Q: How does a binder grip a mostly helical surface where alanines, leucines and a methionine sit among charged side chains? The target is a DUF3618 domain-containing protein from Streptomyces, possibly just one domain of it, and the binder is a nanobody, numbered sequentially along its chain.

Target: MGDTPRDKDKREKAEPAAESRDAAHRSQEITELEEEAMREAKRGTAESLDRALKAAERAAKLRRDSQT

Starting nanobody: QVQLVESGGGSVQAGGSLRLSCAASGYLSSNAVVGWFRQAPGKEREGVAALSVGDGATYYADSVKGRFTVSLDNAKNTVYLQMNSLKPEDTALYYCAAIDFFRTPGGHVGNYLYWGQGTQVTVSA

Backbone model:
Amino acid sequence: MGDTPRDKDKREKAEPAAESRDAAHRSQEITELEEEAMREAKRGTAESLDRALKAAERAAKLRRDSQT
Amino acid sequence: QVQLVESGGGSVQAGGSLRLSCAASGYLSSNAVVGWFRQAPGKEREGVAALSVGDGATYYADSVKGRFTVSLDNAKNTVYLQMNSLKPEDTALYYCAAIDFFRTPGGHVGNYLYWGQGTQVTVSA
């Protein structure tokens, strides 16, 4: 067990608007996916490379969707 | 921003060799990983080989170990895939992709993802 859950409350809300809450949730999901991509890319197997790419692709899609 | 351009694909008979190139037009950091992927008609895309830019570490799918070699020429900013002892089941569209990792101002890991357009490899029996 090399990691602890990432749902730490550093992002405790001060009751932001619904749009701000959705943006914060997307930002957290992007962060988790990008960290997963690094972890998997460093594991050194073809299967972990596939997982790294899928995580990176999903993060990139979420970033594009949030920039409109 | 980085563009990736693959080249070196073609048709060969089983047992033959090809060398694919993935030229990067732009800077990839020492945290980047460059991977080769392939997709045959009717199949899912699969990882073939990868290289970590910073330390030169390489990784291979079991189906290609001992036959394929990935390498980096830093001076040309180009990653190669040397494919030996090719088999008909290696027939696919081959892509390179680069995942370039960085630290955000908030201390998290981010990445940029770059793709090539792909190069066709056809191996006849």

A: It has to cover the greasy patches while accommodating the charges around them. Every structure and outcome here comes from computation, with nothing measured in a lab.

Q: The first round mutates the nanobody's CDR3, N to D at position 111. What happens?

A: It ranks lower than the starting design. N111 lies against the target's E34, so an acid here may be repelled. The variant has no reliable pose to confirm that.

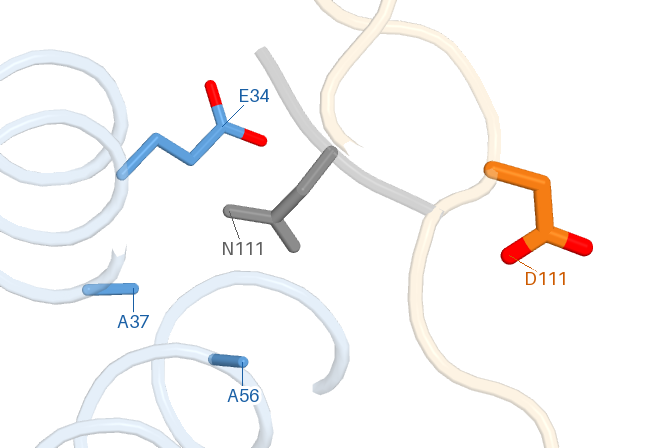
N to D at position 111, laid onto the earlier pose near target E34, A37 and A56, with the old side chain gray, the new one orange and target residues blue. Throughout, dashed lines are the polar contacts of just the one model drawn; only those that persist from model to model count as bonds in the text.

Q: What about L to F at position 113, also in CDR3?

A: Predicted affinity is lower. L113 nestles against the target's L53, A56 and E57. The new pose is uncertain, but a rigid ring may fit there less well than leucine.

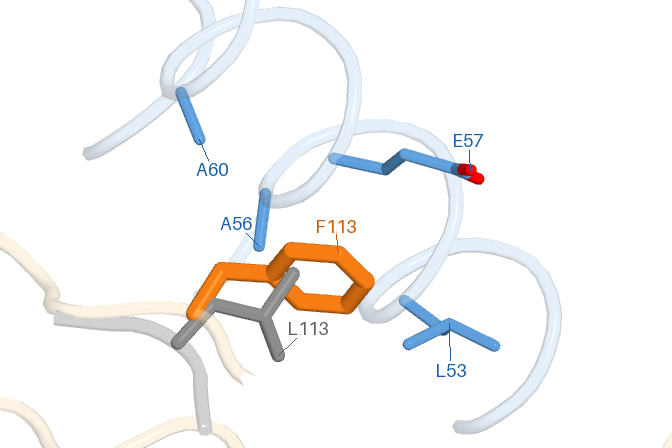
L to F at position 113, near target L53, A56 and E57.

Q: And L to K at position 113?

A: That ranks far lower, with no dependable pose. Lysine could in principle pair with the target's E57, but it probably puts a charge against the nonpolar L53 and A56.

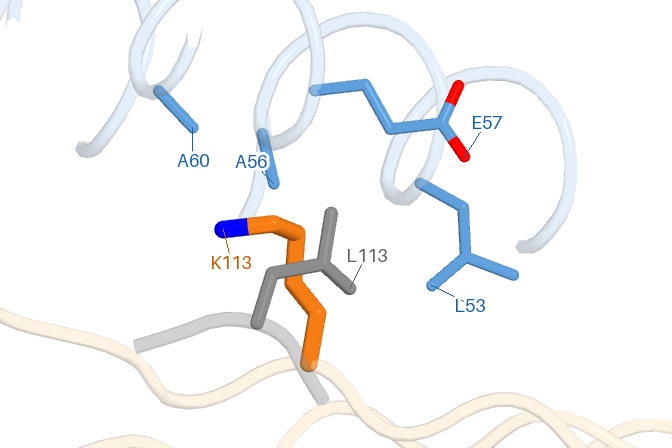
L to K at position 113, beside target L53, A56 and E57.

Q: The next round combines F to Y at position 101, H to P at 108, G to P at 110 and L to F at 113.

A: Predicted affinity is much lower. Beforehand, the nanobody's F101 covers target A37, M38 and A41, and its H108 meets target T31. Prolines may distort CDR3, but the pose is unresolved and no single mutation can be blamed.

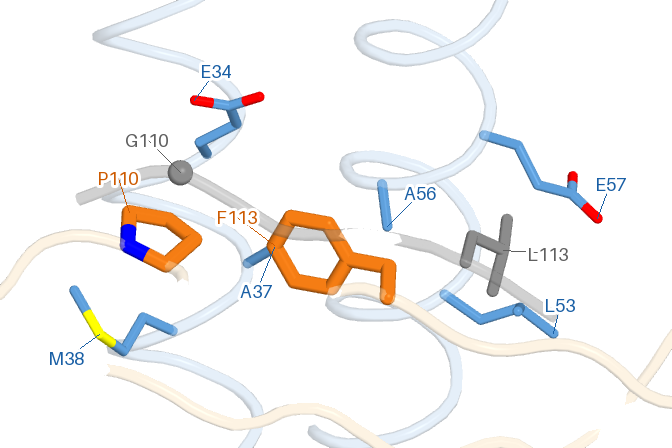
L to F at position 113 and G to P at 110, with target E34, L53, A56 and E57.

Q: How about Y to I at position 59, I to M at 99, F to I at 101 and V to I at 109?

A: The set ranks lower. In CDR2, Y59 touches target G44, while in CDR3, I99 meets target A52 and A56, and V109 meets M38. The replacements are all nonpolar, so shape may matter, though no trustworthy pose shows how.

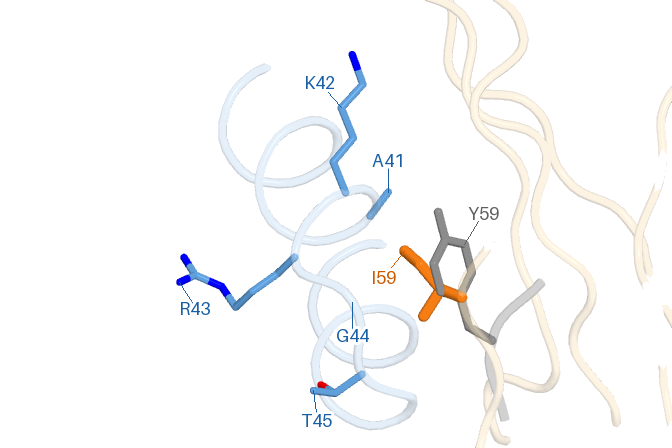
Y to I at position 59, near target G44 and T45.

Q: What does F to V at position 101 do alone?

A: It lowers predicted affinity. The pose is uncertain, but valine is probably too short to span the target's A37, M38 and A41 as the ring does.

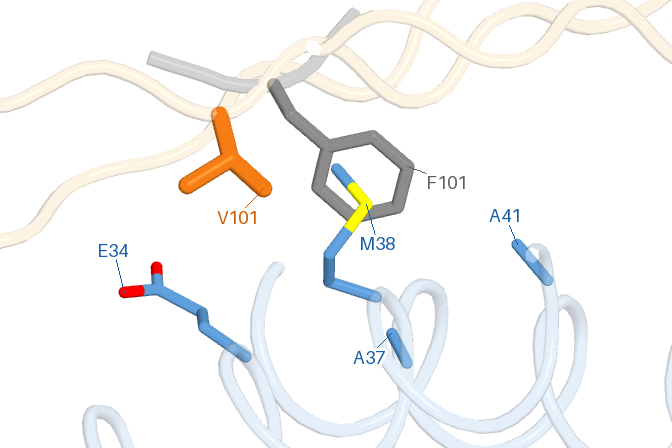
F to V at position 101, facing target A37, M38 and A41.

Q: Now G to M at position 35, Y to H at 59, H to Q at 108 and L to M at 113?

A: This variant ranks far lower and cannot be placed with confidence. G35, in CDR1, only grazes the target's L49, and methionine might crowd it, but the other mutations could equally be responsible.

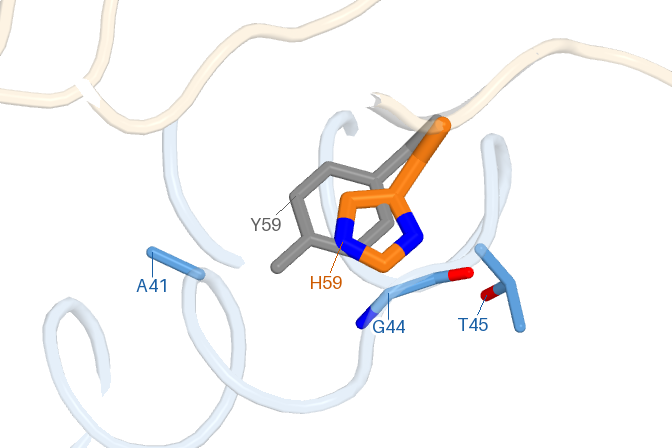
Y to H at position 59, laid onto the earlier pose near target G44 and T45.

Q: What about G to R at position 110?

A: It ranks higher and becomes the best design so far. Glycine only brushes the target's E34, whereas arginine lies against its R63. Those like charges make the gain hard to explain locally. Elsewhere, the nanobody's I99 now reaches target L53 and its N111 gains a hydrogen bond to the backbone of E34, so the loop may be better seated.

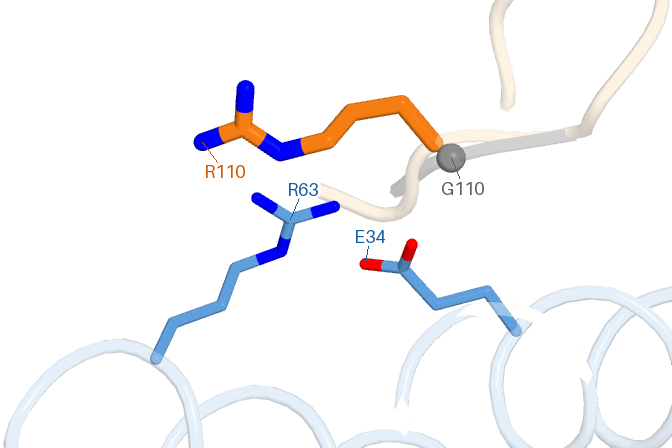
G to R at position 110, with target E34 and R63.

Q: With R110 kept, what does N to R at position 111 do?

A: Predicted affinity is far lower. N111 sits against the target's E34 and hydrogen-bonds with it. Arginine gives no credible pose, and may be too long for the space despite its complementary charge.

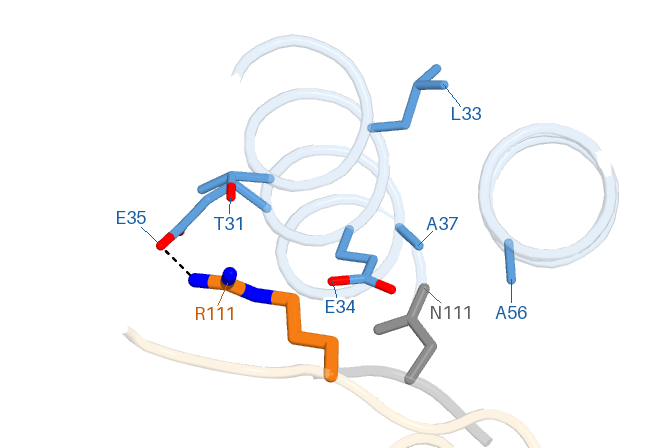
N to R at position 111, near target E34, A37 and A56.

Q: And N to Y at position 111?

A: This too ranks far below the best design so far. The pose is unsettled, but a bulky ring may not fit where asparagine tucks against the target's E34.

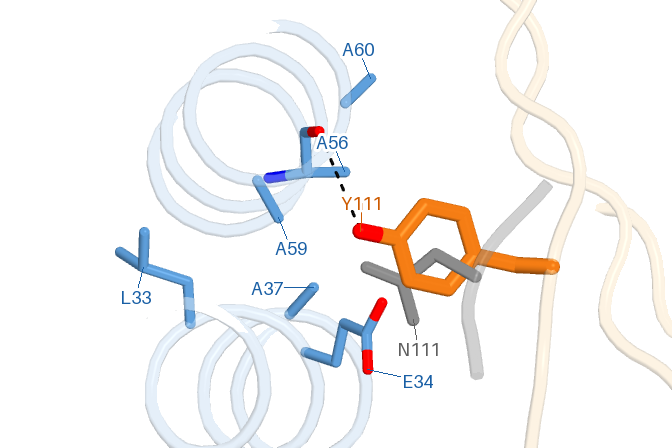
N to Y at position 111, among target L33, E34, A37 and A56.

Q: How does F to Y at position 101 fare by itself?

A: It ranks much lower. Tyrosine keeps the target's M38 but loses A37 and A41. Its hydroxyl is plausibly unwelcome on this nonpolar patch, displacing the ring.

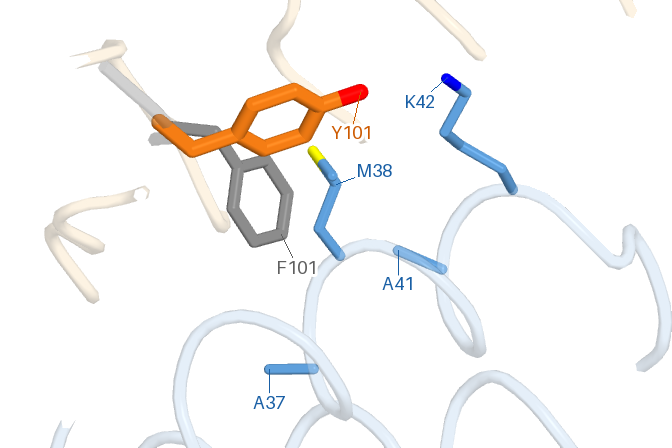
F to Y at position 101, facing target A37, M38 and A41.

Q: And F to M at position 101?

A: Predicted affinity is lower. Methionine also holds only the target's M38, suggesting that a flexible chain cannot cover the neighboring alanines as a flat ring does.

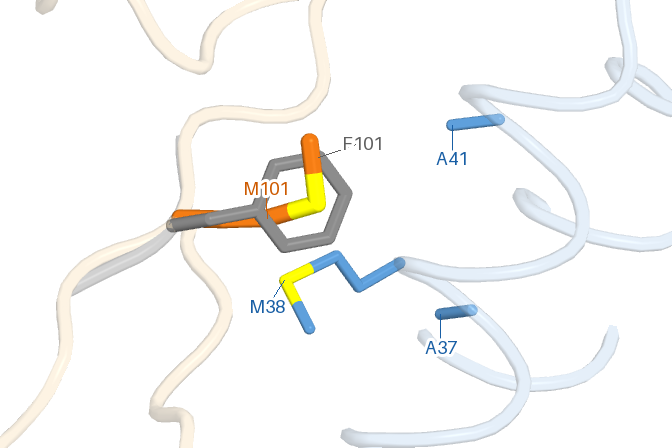
F to M at position 101, beside target A37, M38 and A41.

Q: What comes of N to L at position 111?

A: Predicted affinity is higher, making this the best design so far. Leucine gives up asparagine's hydrogen bond to the backbone of target E34, but keeps the bond from its own backbone and adds contact with target A56. The nanobody's H108 also gains a hydrogen bond to target E35. A medium-sized nonpolar side chain seems to suit this spot.

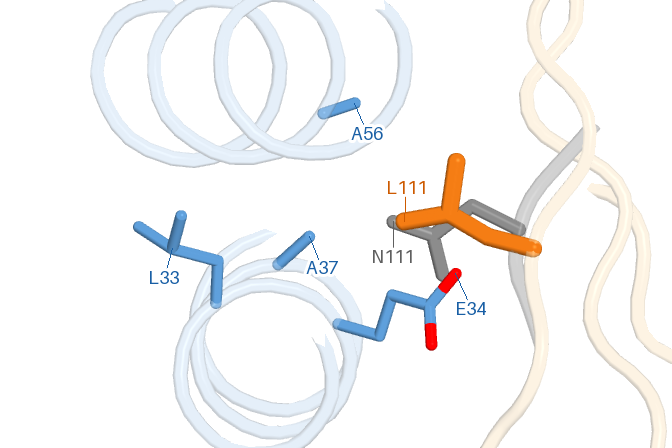
N to L at position 111, with target E34, A37 and A56.

Q: On top of that come A to I at position 50, V to I at 53, Y to N at 59 and R to M at 103.

A: Together they rank higher, and all are carried forward. In CDR2, A50 touches only target L49, while I50 also reaches G44 and T45. N59 keeps tyrosine's contact with G44, adds T45 and hydrogen-bonds to the backbone of target A46. Nanobody positions 53 and 103 make no lasting contact before or after. This round cannot apportion the credit.

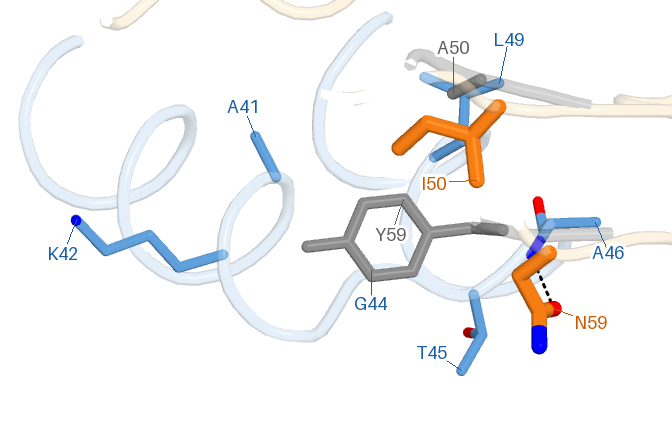
Y to N at position 59 and A to I at 50, near target G44, T45, A46 and L49.

Q: Next, N to E at position 59, I to Y at 99, R to K at 110 and L to F at 113?

A: The combination ranks far lower, without a reliable pose. It risks N59's hydrogen bond and puts rings where I99 and L113 meet the target's L53 and A56. It also alters R110, which by now forms a salt bridge with target E34. The culprit is unclear.

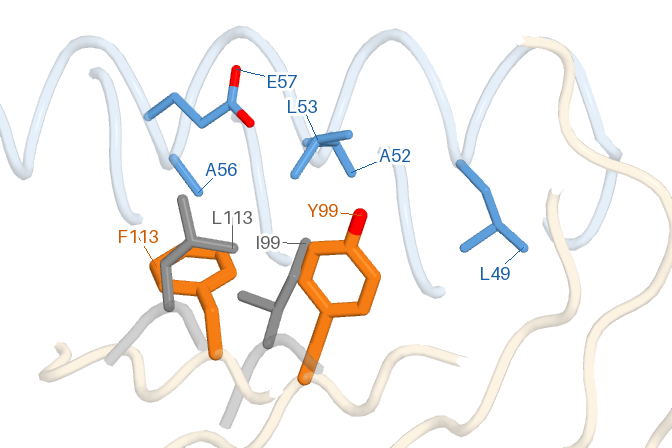
I to Y at position 99 and L to F at 113, facing target A52, L53, A56 and E57.

Q: What if R goes back to G at position 110?

A: Predicted affinity is lower. The salt bridge with target E34 and the contact with R63 disappear, and the nanobody's L111 loses its backbone hydrogen bond to E34. Arginine appears to help anchor the loop.

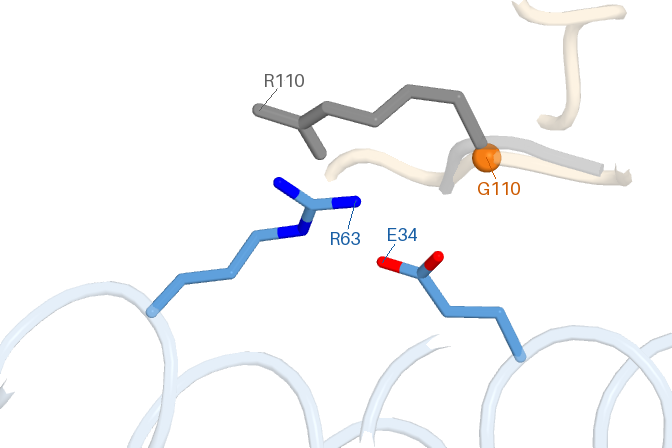
R to G at position 110, with target E34 and R63.

Q: And I back to A at position 50?

A: It ranks lower. Alanine keeps the target's L49 but no longer reaches G44 and T45. This isolates a contribution from isoleucine, probably through filling the space beside that target loop.

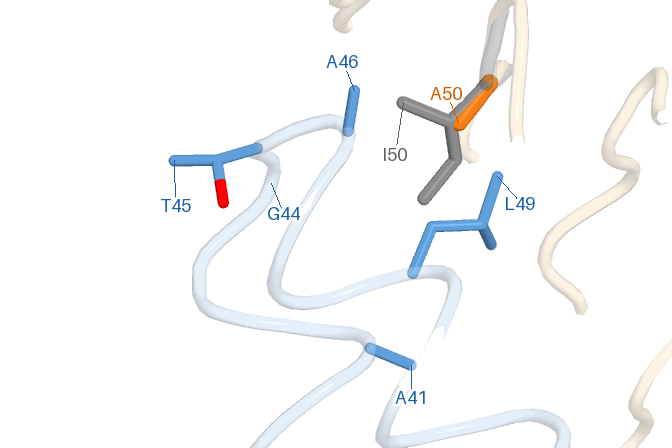
I to A at position 50, near target G44, T45 and L49.

Q: What about I to R at position 50, I to T at 99, F to N at 101 and L to M at 113?

A: Predicted affinity is far lower, and the pose is uncertain. Making positions 50, 99 and 101 polar probably undermines the nonpolar interface, though the individual effects cannot be separated.

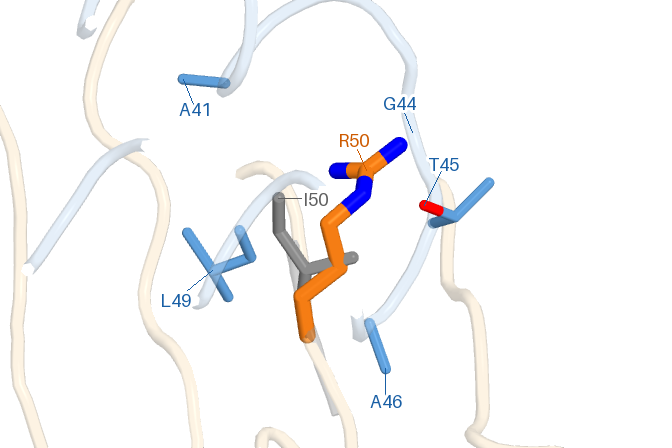
I to R at position 50, beside target G44, T45 and L49.

Q: Which design is best overall?

A: The one carrying I50, I53, N59, M103, R110 and L111. It ranks far higher than the start, and its predicted interface is confident.

Final nanobody: QVQLVESGGGSVQAGGSLRLSCAASGYLSSNAVVGWFRQAPGKEREGVAILSIGDGATNYADSVKGRFTVSLDNAKNTVYLQMNSLKPEDTALYYCAAIDFFMTPGGHVRLYLYWGQGTQVTVSA

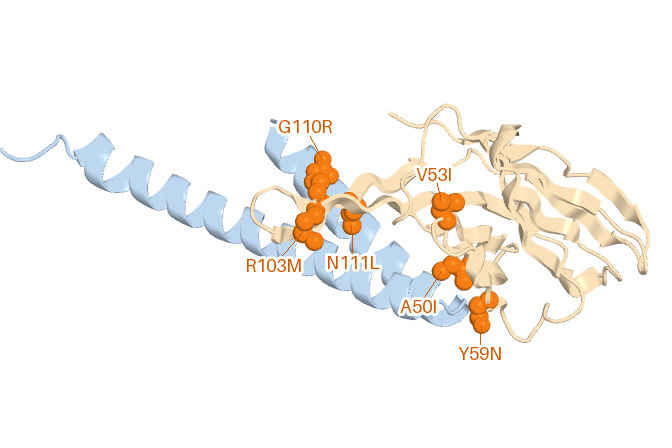
The whole final complex, with the target pale blue, the nanobody pale orange and side chains that differ from the start as orange spheres.

Q: So what does this target want from a binder?

A: The predictions favor closely fitted nonpolar side chains: phenylalanine at 101 over target A37, M38 and A41, leucines at 111 and 113 around target A56, and isoleucine at 50 beside target G44, T45 and L49. At 110 they favor arginine, pairing with target E34.

The nanobody's N59 and I99 also contribute contacts, though neither is varied alone. Its framework, unchanged throughout, sets F37 and W115 against target L53, pairs R45 with target E57, and hydrogen-bonds to target D50 through the backbone of G47.

The predictions disfavor charges or aromatic rings at 111 and 113, a smaller, more flexible or hydroxyl-bearing replacement at 101, and shrinking positions 50 or 110.